Client: My target is the protein-export protein SecB 1 from Francisella tularensis subsp. holarctica: MDQQAQPQFQIQKVYVKDLSFSIPNSDKIWTTNWKPELHTDLKVEATKLPEENTYETVLTLEVKVENDGMVAFEAEVKQAGIFTVANMQEAQIEHAKKAFCPNILYHYAREAISDLVISGGFPQLCLSAVNFDAMYQDSLKESADSKQH

My starting design is a 92-residue minibinder: SIRERIEALLREVEKLLREVEELYRRYEREGRISDEDKGILEAKKREYERLEAEFDEVRQYPGYRRLIRRIRRLLFAIMEILNFLDFMAANQ

In silico complex, binder last:
């Protein structure tokens, strides 16, 4: 009699893999009226590790704020996590890797960026929530449409 | 005062963590998330969002770094459990 193991998901480690911050116009930015325009870019990559069922996910969050046409600051974090995903069907594993793991890392990345911005002497940012599940579901539709021709 | 707000937030976050941990323990015992517990999960997600918003308001004030770091760590723990349960609910 086979007993089916329960799905397993573990967060082994969360860490900042890379971090940067710059104020390219520090000579002029402090005397302008604060009317910021926020620009963000987000990239997710996953790499299988030698340990069984174990992956490194890296979420790269880039933030640039322009104020009155001038760059106020630029920030970037590569937020990483090591995750174990086991005892699931392949589709469920892909769901975890492409939606669940990045979603966890985004919370950490947003905090890291917020800390940099405050340290830089700028008003706090309001970074939007990201619906990683919706992005994953959209990627499934695009693959299916492409294969159908 | 701002200190009183931060200490009140800490108490609320500690309470939410205990409630979310209880929900996780029910999942462990039963091997699934019941329809009743799915409703509780959604309510705790909304409560987490409210506390996260309050945290964003108070974190900017200097002089409370230890309290702020403690609250942040607890909010991360809550977020991780909520996301886990949400994932399992969607995949059971």
């Amino acid at each position: 009699m086979d007993q089916q193991a329960q799905p397993q998901f573990q967060i082994q480690k969360v860490y900042v893999k890379d971090l940067s911050f710059s104020i390219p116009n520090s000579d002029k930015i402090w005397t302008t009226n604060w009317k910021p325009e926020l620009h963000t870019d987000l990239k997710v990559e996953a790499t299988k590790l030698p340990e069984e069922n174990t992956y490194e996910t890296v979420l790269t969050l880039e933030v640039k704020v322009e104020n009155d046409g001038m760059v106020a600051f630029e920030a970037e974090v590569k937020q990483a996590g090591i995750f174990t995903v086991a005892n699931m069907q392949e589709a469920q594993i892909e769901h975890a890797k492409k939606a669940f793991c990045p979603n966890i890392l985004y919370h950490y990345a947003r905090e890291a960026i917020s800390d940099l911005v405050i340290s830089g002497g700028f008003p706090q940012l309001c970074l939007s929530a990201v619906n990683f599940d919706a992005m994953y579901q959209d990627s499934l539709k695009e693959s299916a449409d492409s294969k159908q021709h | 005062s701002i200190r009183e707000r931060i200490e009140a937030l800490l108490r609320e976050v500690e309470k939410l963590l205990r409630e979310v941990e209880e929900l996780y323990r029910r999942y462990e015992r039963e091997g699934r998330i019941s329809d009743e517990d799915k409703g509780i999960l959604e309510a705790k997600k909304r409560e987490y969002e409210r506390l996260e918003a309050e945290f964003d308001e108070v974190r900017q004030y200097p002089g409370y770094r230890r309290l702020i770091r403690r609250i942040r760590r607890l909010l991360f723990a809550i977020m991780e459990i909520l996301n886990f349960l949400d994932f399992m609910a969607a995949n059971q």

Where does it sit?

Consultant: Its third helix lies along a largely hydrophobic target surface that includes Phe9, Ile11, Phe100, Ile104 and Tyr108. Nearby, binder arginines meet the target's acidic Glu111 and Asp115. Every structure and outcome here is computed, with no experimental check.

Client: Rate E30R, A53R, R72K and D86A together: helpful, harmful or neutral?

Consultant: Of these binder residues, only Arg72 steadily touches the target, forming a salt bridge with Glu111. The prediction is neutral, so the starting design remains our reference, the best so far. Lys72 pairs with target Glu111 and Asp115, suggesting that either positive side chain serves.

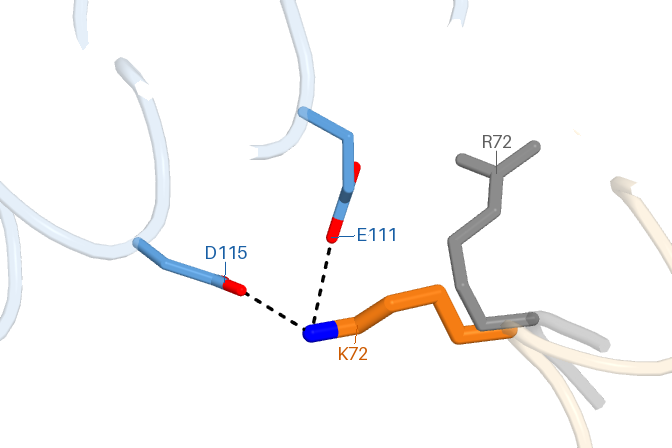
R72K beside target Glu111 and Asp115, with the old side chain gray, the new one orange and target residues blue. Here and below, any dashes link polar atoms that lie close in one sampled model; the text counts only contacts that most of the models share.

Client: Binder Asn83 hydrogen-bonds to target Asn103 and rests against Ile104. Is the binder improved by N83V?

Consultant: It appears so in the predictions, and this variant becomes the reference. Val83 gives up the hydrogen bond but nestles against target Phe100, Asn103 and Ile104. A compact, branched side chain probably suits this greasy patch better than an amide.

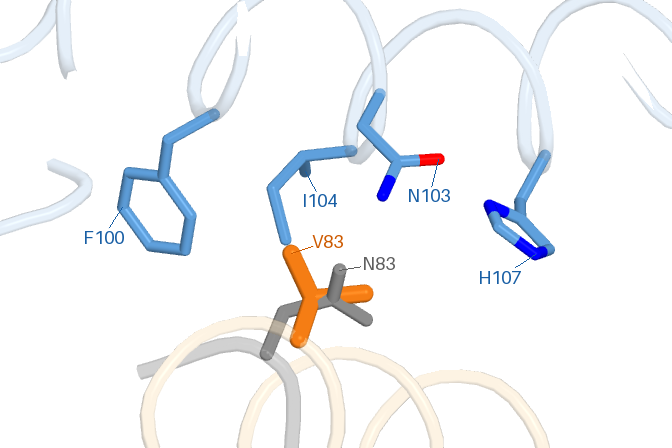
N83V with target Phe100, Asn103, Ile104 and His107.

Client: Do F55M, Q60S, F76V and F84M weaken or strengthen the grip?

Consultant: Binder Phe76 lies against target Tyr108 and Glu111, and Phe84 against Phe9 and Phe100; binder Phe55 and Gln60 only graze the surface. The predicted grip weakens greatly. The binder shifts, with its Val76 on target Ile104 and Tyr108 and its Met84 hardly reaching Pro7 and Phe9. Losing two aromatic rings from the interface may be responsible, though neither is tested alone.

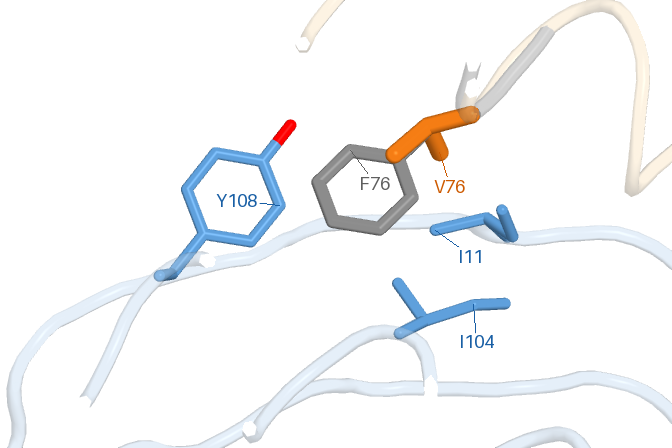
F76V with target Ile11, Ile104 and Tyr108, the old binder overlaid on the new pose.

Client: Would R59Y, M79Y, F87S and N91T compromise the hold?

Consultant: Binder Arg59 pairs with target Glu111 and Asp115, while Met79 covers target Ile104, His107 and Tyr108. Binder Phe87 sits among target Met88, His95, Ala96 and Phe100, and Asn91 bonds to Gln92 and His95. Yes, the modelled hold suffers severely. No reliable placement emerges, so there are no new contacts to interpret.

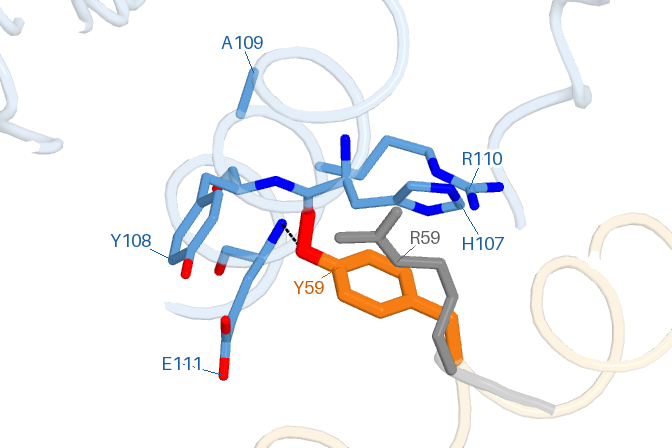
R59Y near target His107, Arg110 and Glu111, the old binder overlaid on the new pose.

Client: Comment on whether R59T, M79L, V83N and N91Q favour or disfavour binding.

Consultant: These again replace the binder's salt-bridging Arg59, packed Met79 and hydrogen-bonding Asn91, and remove Val83 from its patch. They strongly disfavour predicted binding. The binder's position becomes uncertain; losing charge pairing and packing together is a plausible cause.

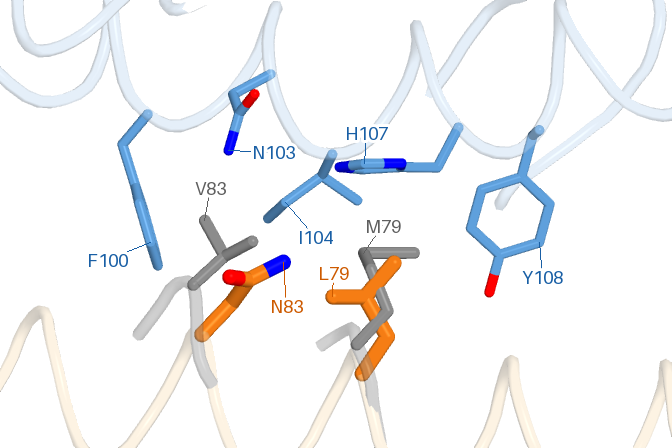
V83N and M79L with target Phe100, Asn103, Ile104, His107 and Tyr108.

Client: Would ordering M79I, E80W and F87Q give me a better binder than I have now?

Consultant: Binder Glu80 touches target Ile11 and Ile104 and hydrogen-bonds to Tyr108, while the binder's Met79 and Phe87 supply hydrophobic packing. No, expect a far worse binder. With no dependable bound arrangement, I cannot divide the blame among the three.

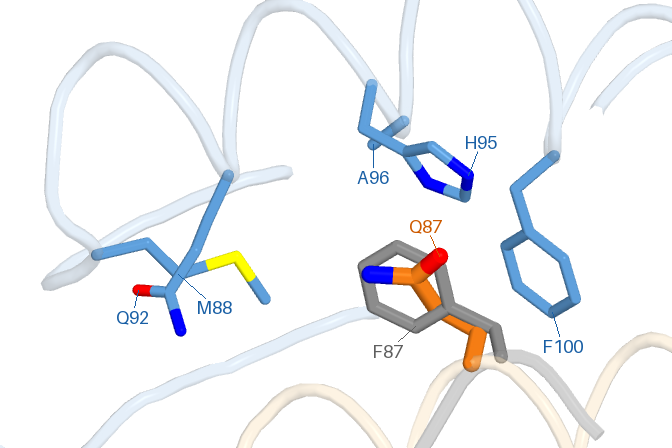
F87Q with target Met88, Gln92, His95, Ala96 and Phe100.

Client: Rate F76I, V83H, F87L and N91H: do they help, hurt or change nothing?

Consultant: The old residues line the binder's third helix, touching the target from Tyr108 through Phe100 to Gln92. The mutations are predicted to hurt badly, leaving no trustworthy pose. Ile and Leu keep the hydrophobic character, so ring shape may matter, but the histidines could equally be responsible.

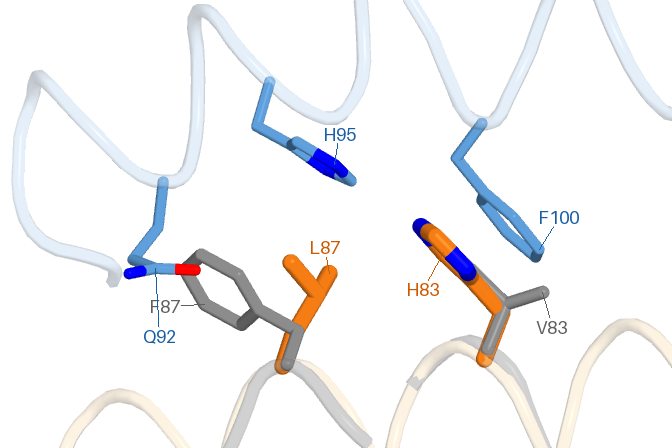
F87L and V83H with target Gln92, His95 and Phe100, the old binder overlaid on the new pose.

Client: Binder Met79 spans target Ile104, His107 and Tyr108. Is the design improved by M79Q alone?

Consultant: It appears not; computed binding worsens sharply. Gln79 keeps only target His107, and binder Phe84 loses target Phe9. New salt bridges from binder Glu52 and Asp56 to target Arg110 do not compensate. Glutamine is about as long as methionine, so its polarity is the likely problem.

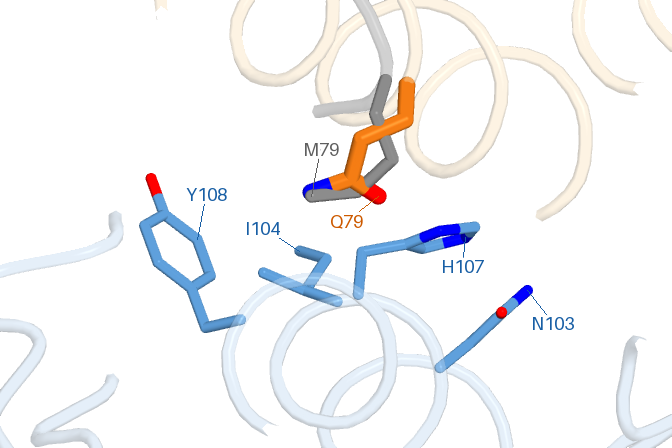
M79Q with target Asn103, Ile104, His107 and Tyr108.

Client: Advise me whether D56Q, V83T, F84I and D86A weaken or strengthen the grip.

Consultant: Binder Asp56 skims target Gln124, and Asp86 has no steady partner. Binder Val83 and Phe84 both touch target Phe100, among other residues. The modelled grip strengthens, and all four mutations enter the reference. Gln56 hydrogen-bonds to target Glu111 and Gln124, Thr83 keeps Phe100 and Ile104, Ile84 meets Phe9 and Ile11, and Ala86 brushes Phe100. Threonine preserves valine's branched shape, and a neutral amide may suit the acidic patch, but no single mutation can take the credit.

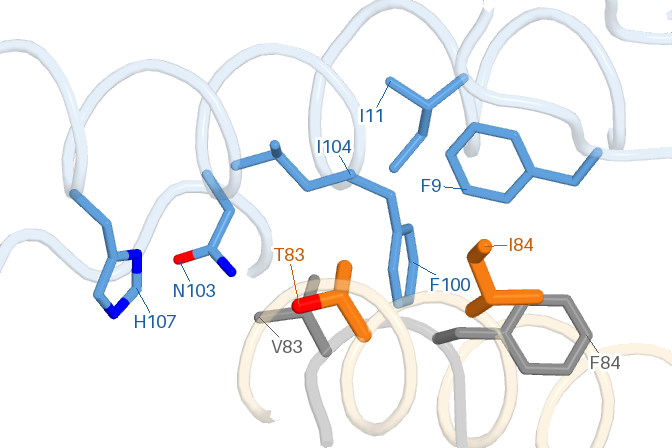
V83T and F84I with target Phe9, Ile11, Phe100 and Ile104.

Client: Would E52D, R72K and N91S be likely to compromise the hold?

Consultant: Binder Glu52 sits near the target's similarly charged Glu111, Arg72 pairs with Glu111 and Asp115, and Asn91 contacts Gln92. Unlikely; the predicted hold stays about the same, and the reference stands. Asp52 gains a salt bridge to target Arg110, Lys72 keeps only the one to Asp115, and Ser91 retains a backbone hydrogen bond to Gln92. Small gains and losses may cancel.

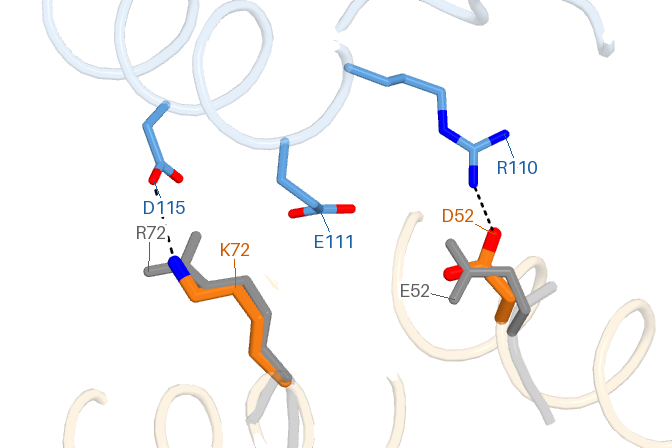
R72K and E52D with target Arg110, Glu111 and Asp115.

Client: Comment on whether A53E, Q56D, Y61D and A86S favour binding or disfavour it.

Consultant: Binder Gln56 bonds to target Glu111 and Gln124, and Ala86 just reaches Phe100; the other two lack steady contacts. They do neither in the predictions, so none is kept. Asp56 loses both hydrogen bonds, which suggests those bonds alone do not explain the earlier gain.

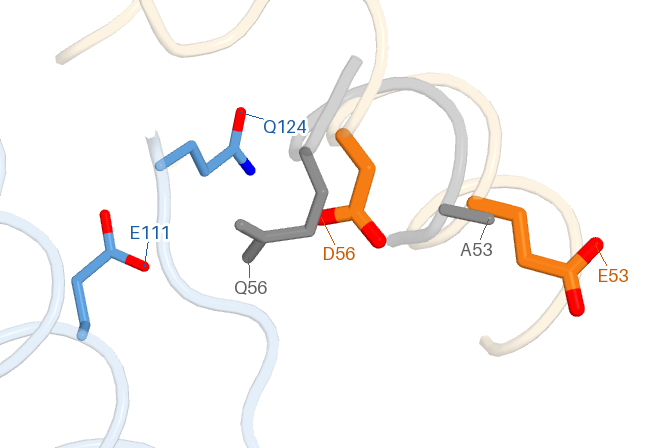
Q56D and A53E with target Glu111 and Gln124.

Client: Would ordering A8R, E14Q, R29E and E52D give me a better binder?

Consultant: The first three sit on the binder's first helix without lasting target contact, while its Glu52 neighbours target Glu111. No, expect an equivalent binder, leaving the reference unchanged. Asp52 again pairs with target Arg110, apparently to little effect, perhaps because water competes for both charges.

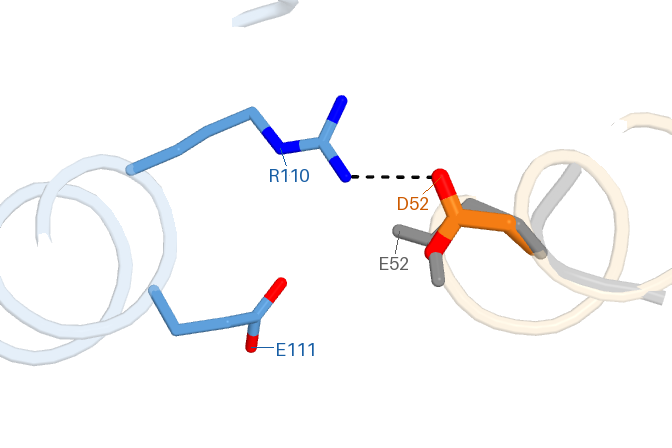
E52D with target Arg110 and Glu111.

Client: Binder Gly63 lies in a loop with no steady target partner. Rate G63E: helps, hurts or neutral?

Consultant: Neutral, as modelled, so it is not carried forward. Glu63 also stays clear of the target, which probably explains the result, although nearby binder Gln60 gains a hydrogen bond to target Gln124.

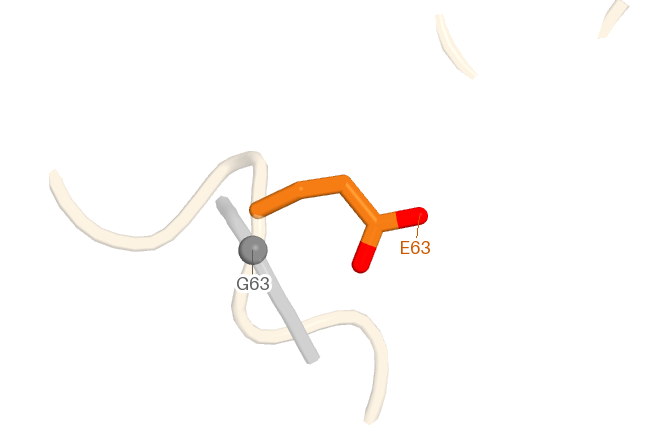
G63E, with no target residue close enough to draw.

Client: Is the binder improved by G63E combined with T83Y and M88I?

Consultant: Binder Thr83 rests on target Phe100 and Ile104, and binder Met88 on target Pro7 and Phe9. It appears not; predicted binding worsens. Tyr83 hydrogen-bonds to target Asn103 and His107 but loses Phe100, while Ile88 makes no lasting contact. Since G63E alone is neutral, the likely cause is excess bulk at 83, lost reach at 88, or both.

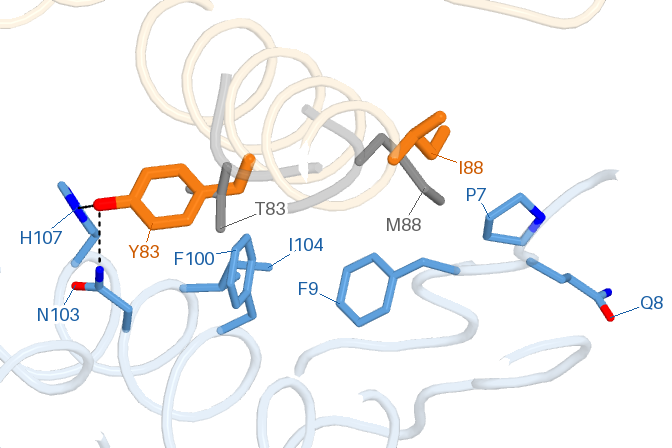
T83Y and M88I with target Pro7, Phe9, Phe100, Asn103, Ile104 and His107.

Client: Do Y24K, L74A and M88F weaken or strengthen the grip?

Consultant: Binder Tyr24 and Leu74 have no steady target contacts, whereas its Met88 touches target Pro7 and Phe9. The computed grip strengthens, making this the reference. Phe88 keeps both partners, and its broad ring may cover them better, though the other two mutations could contribute indirectly.

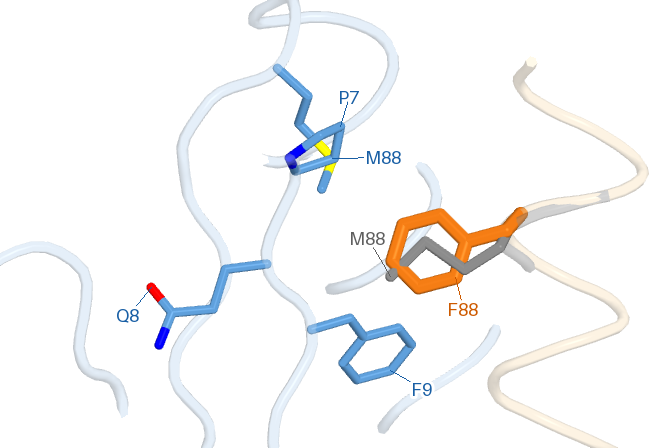
M88F with target Pro7, Gln8, Phe9 and the target's own Met88.

Client: Which design comes out best overall?

Consultant: The one carrying Y24K, D56Q, L74A, N83T, F84I, D86A and M88F. It is predicted to bind far better than the start, with a confidently modelled interface: SIRERIEALLREVEKLLREVEELKRRYEREGRISDEDKGILEAKKREYERLEAEFQEVRQYPGYRRLIRRIRRALFAIMEILTILAFFAANQ

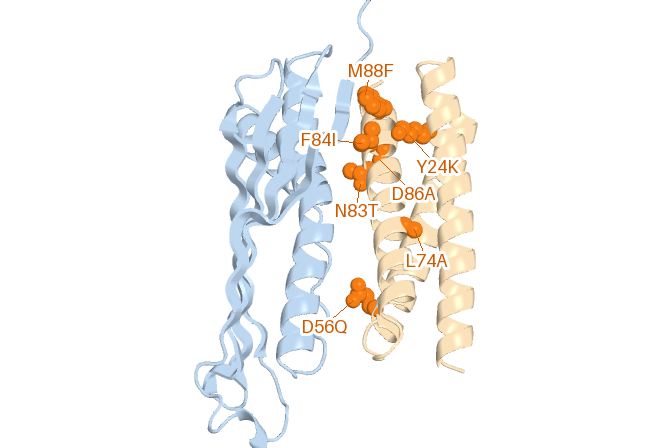
The final complex, with the target pale blue, the binder pale orange and side chains that differ from the start as orange spheres.

Client: What does this target want from a binder?

Consultant: The predictions favour a hydrophobic face on the binder's third helix. The clearest evidence is for Met79, against target Ile104, His107 and Tyr108, and for a small branched residue at 83, Val or Thr, against target Phe100 and Ile104. They also favour keeping binder Phe76 and Phe87, although these only change alongside other residues. Over target Pro7, Phe9 and Ile11, the best design places Ile84 and Phe88, while its Glu80 hydrogen-bonds to target Tyr108.

At the edges, the favoured designs offer target Glu111 and Asp115 positive charge, from Arg59 and from Arg or Lys at 72, and put Asn or Ser at 91 beside target Gln92. Binder positions 52 and 56 look tolerant. The predictions argue against a polar residue at 79 and, less certainly, against rings at 83 or replacing several packed residues at once. Extra hydrogen bonds and salt bridges do not appear to make up for lost hydrophobic fit.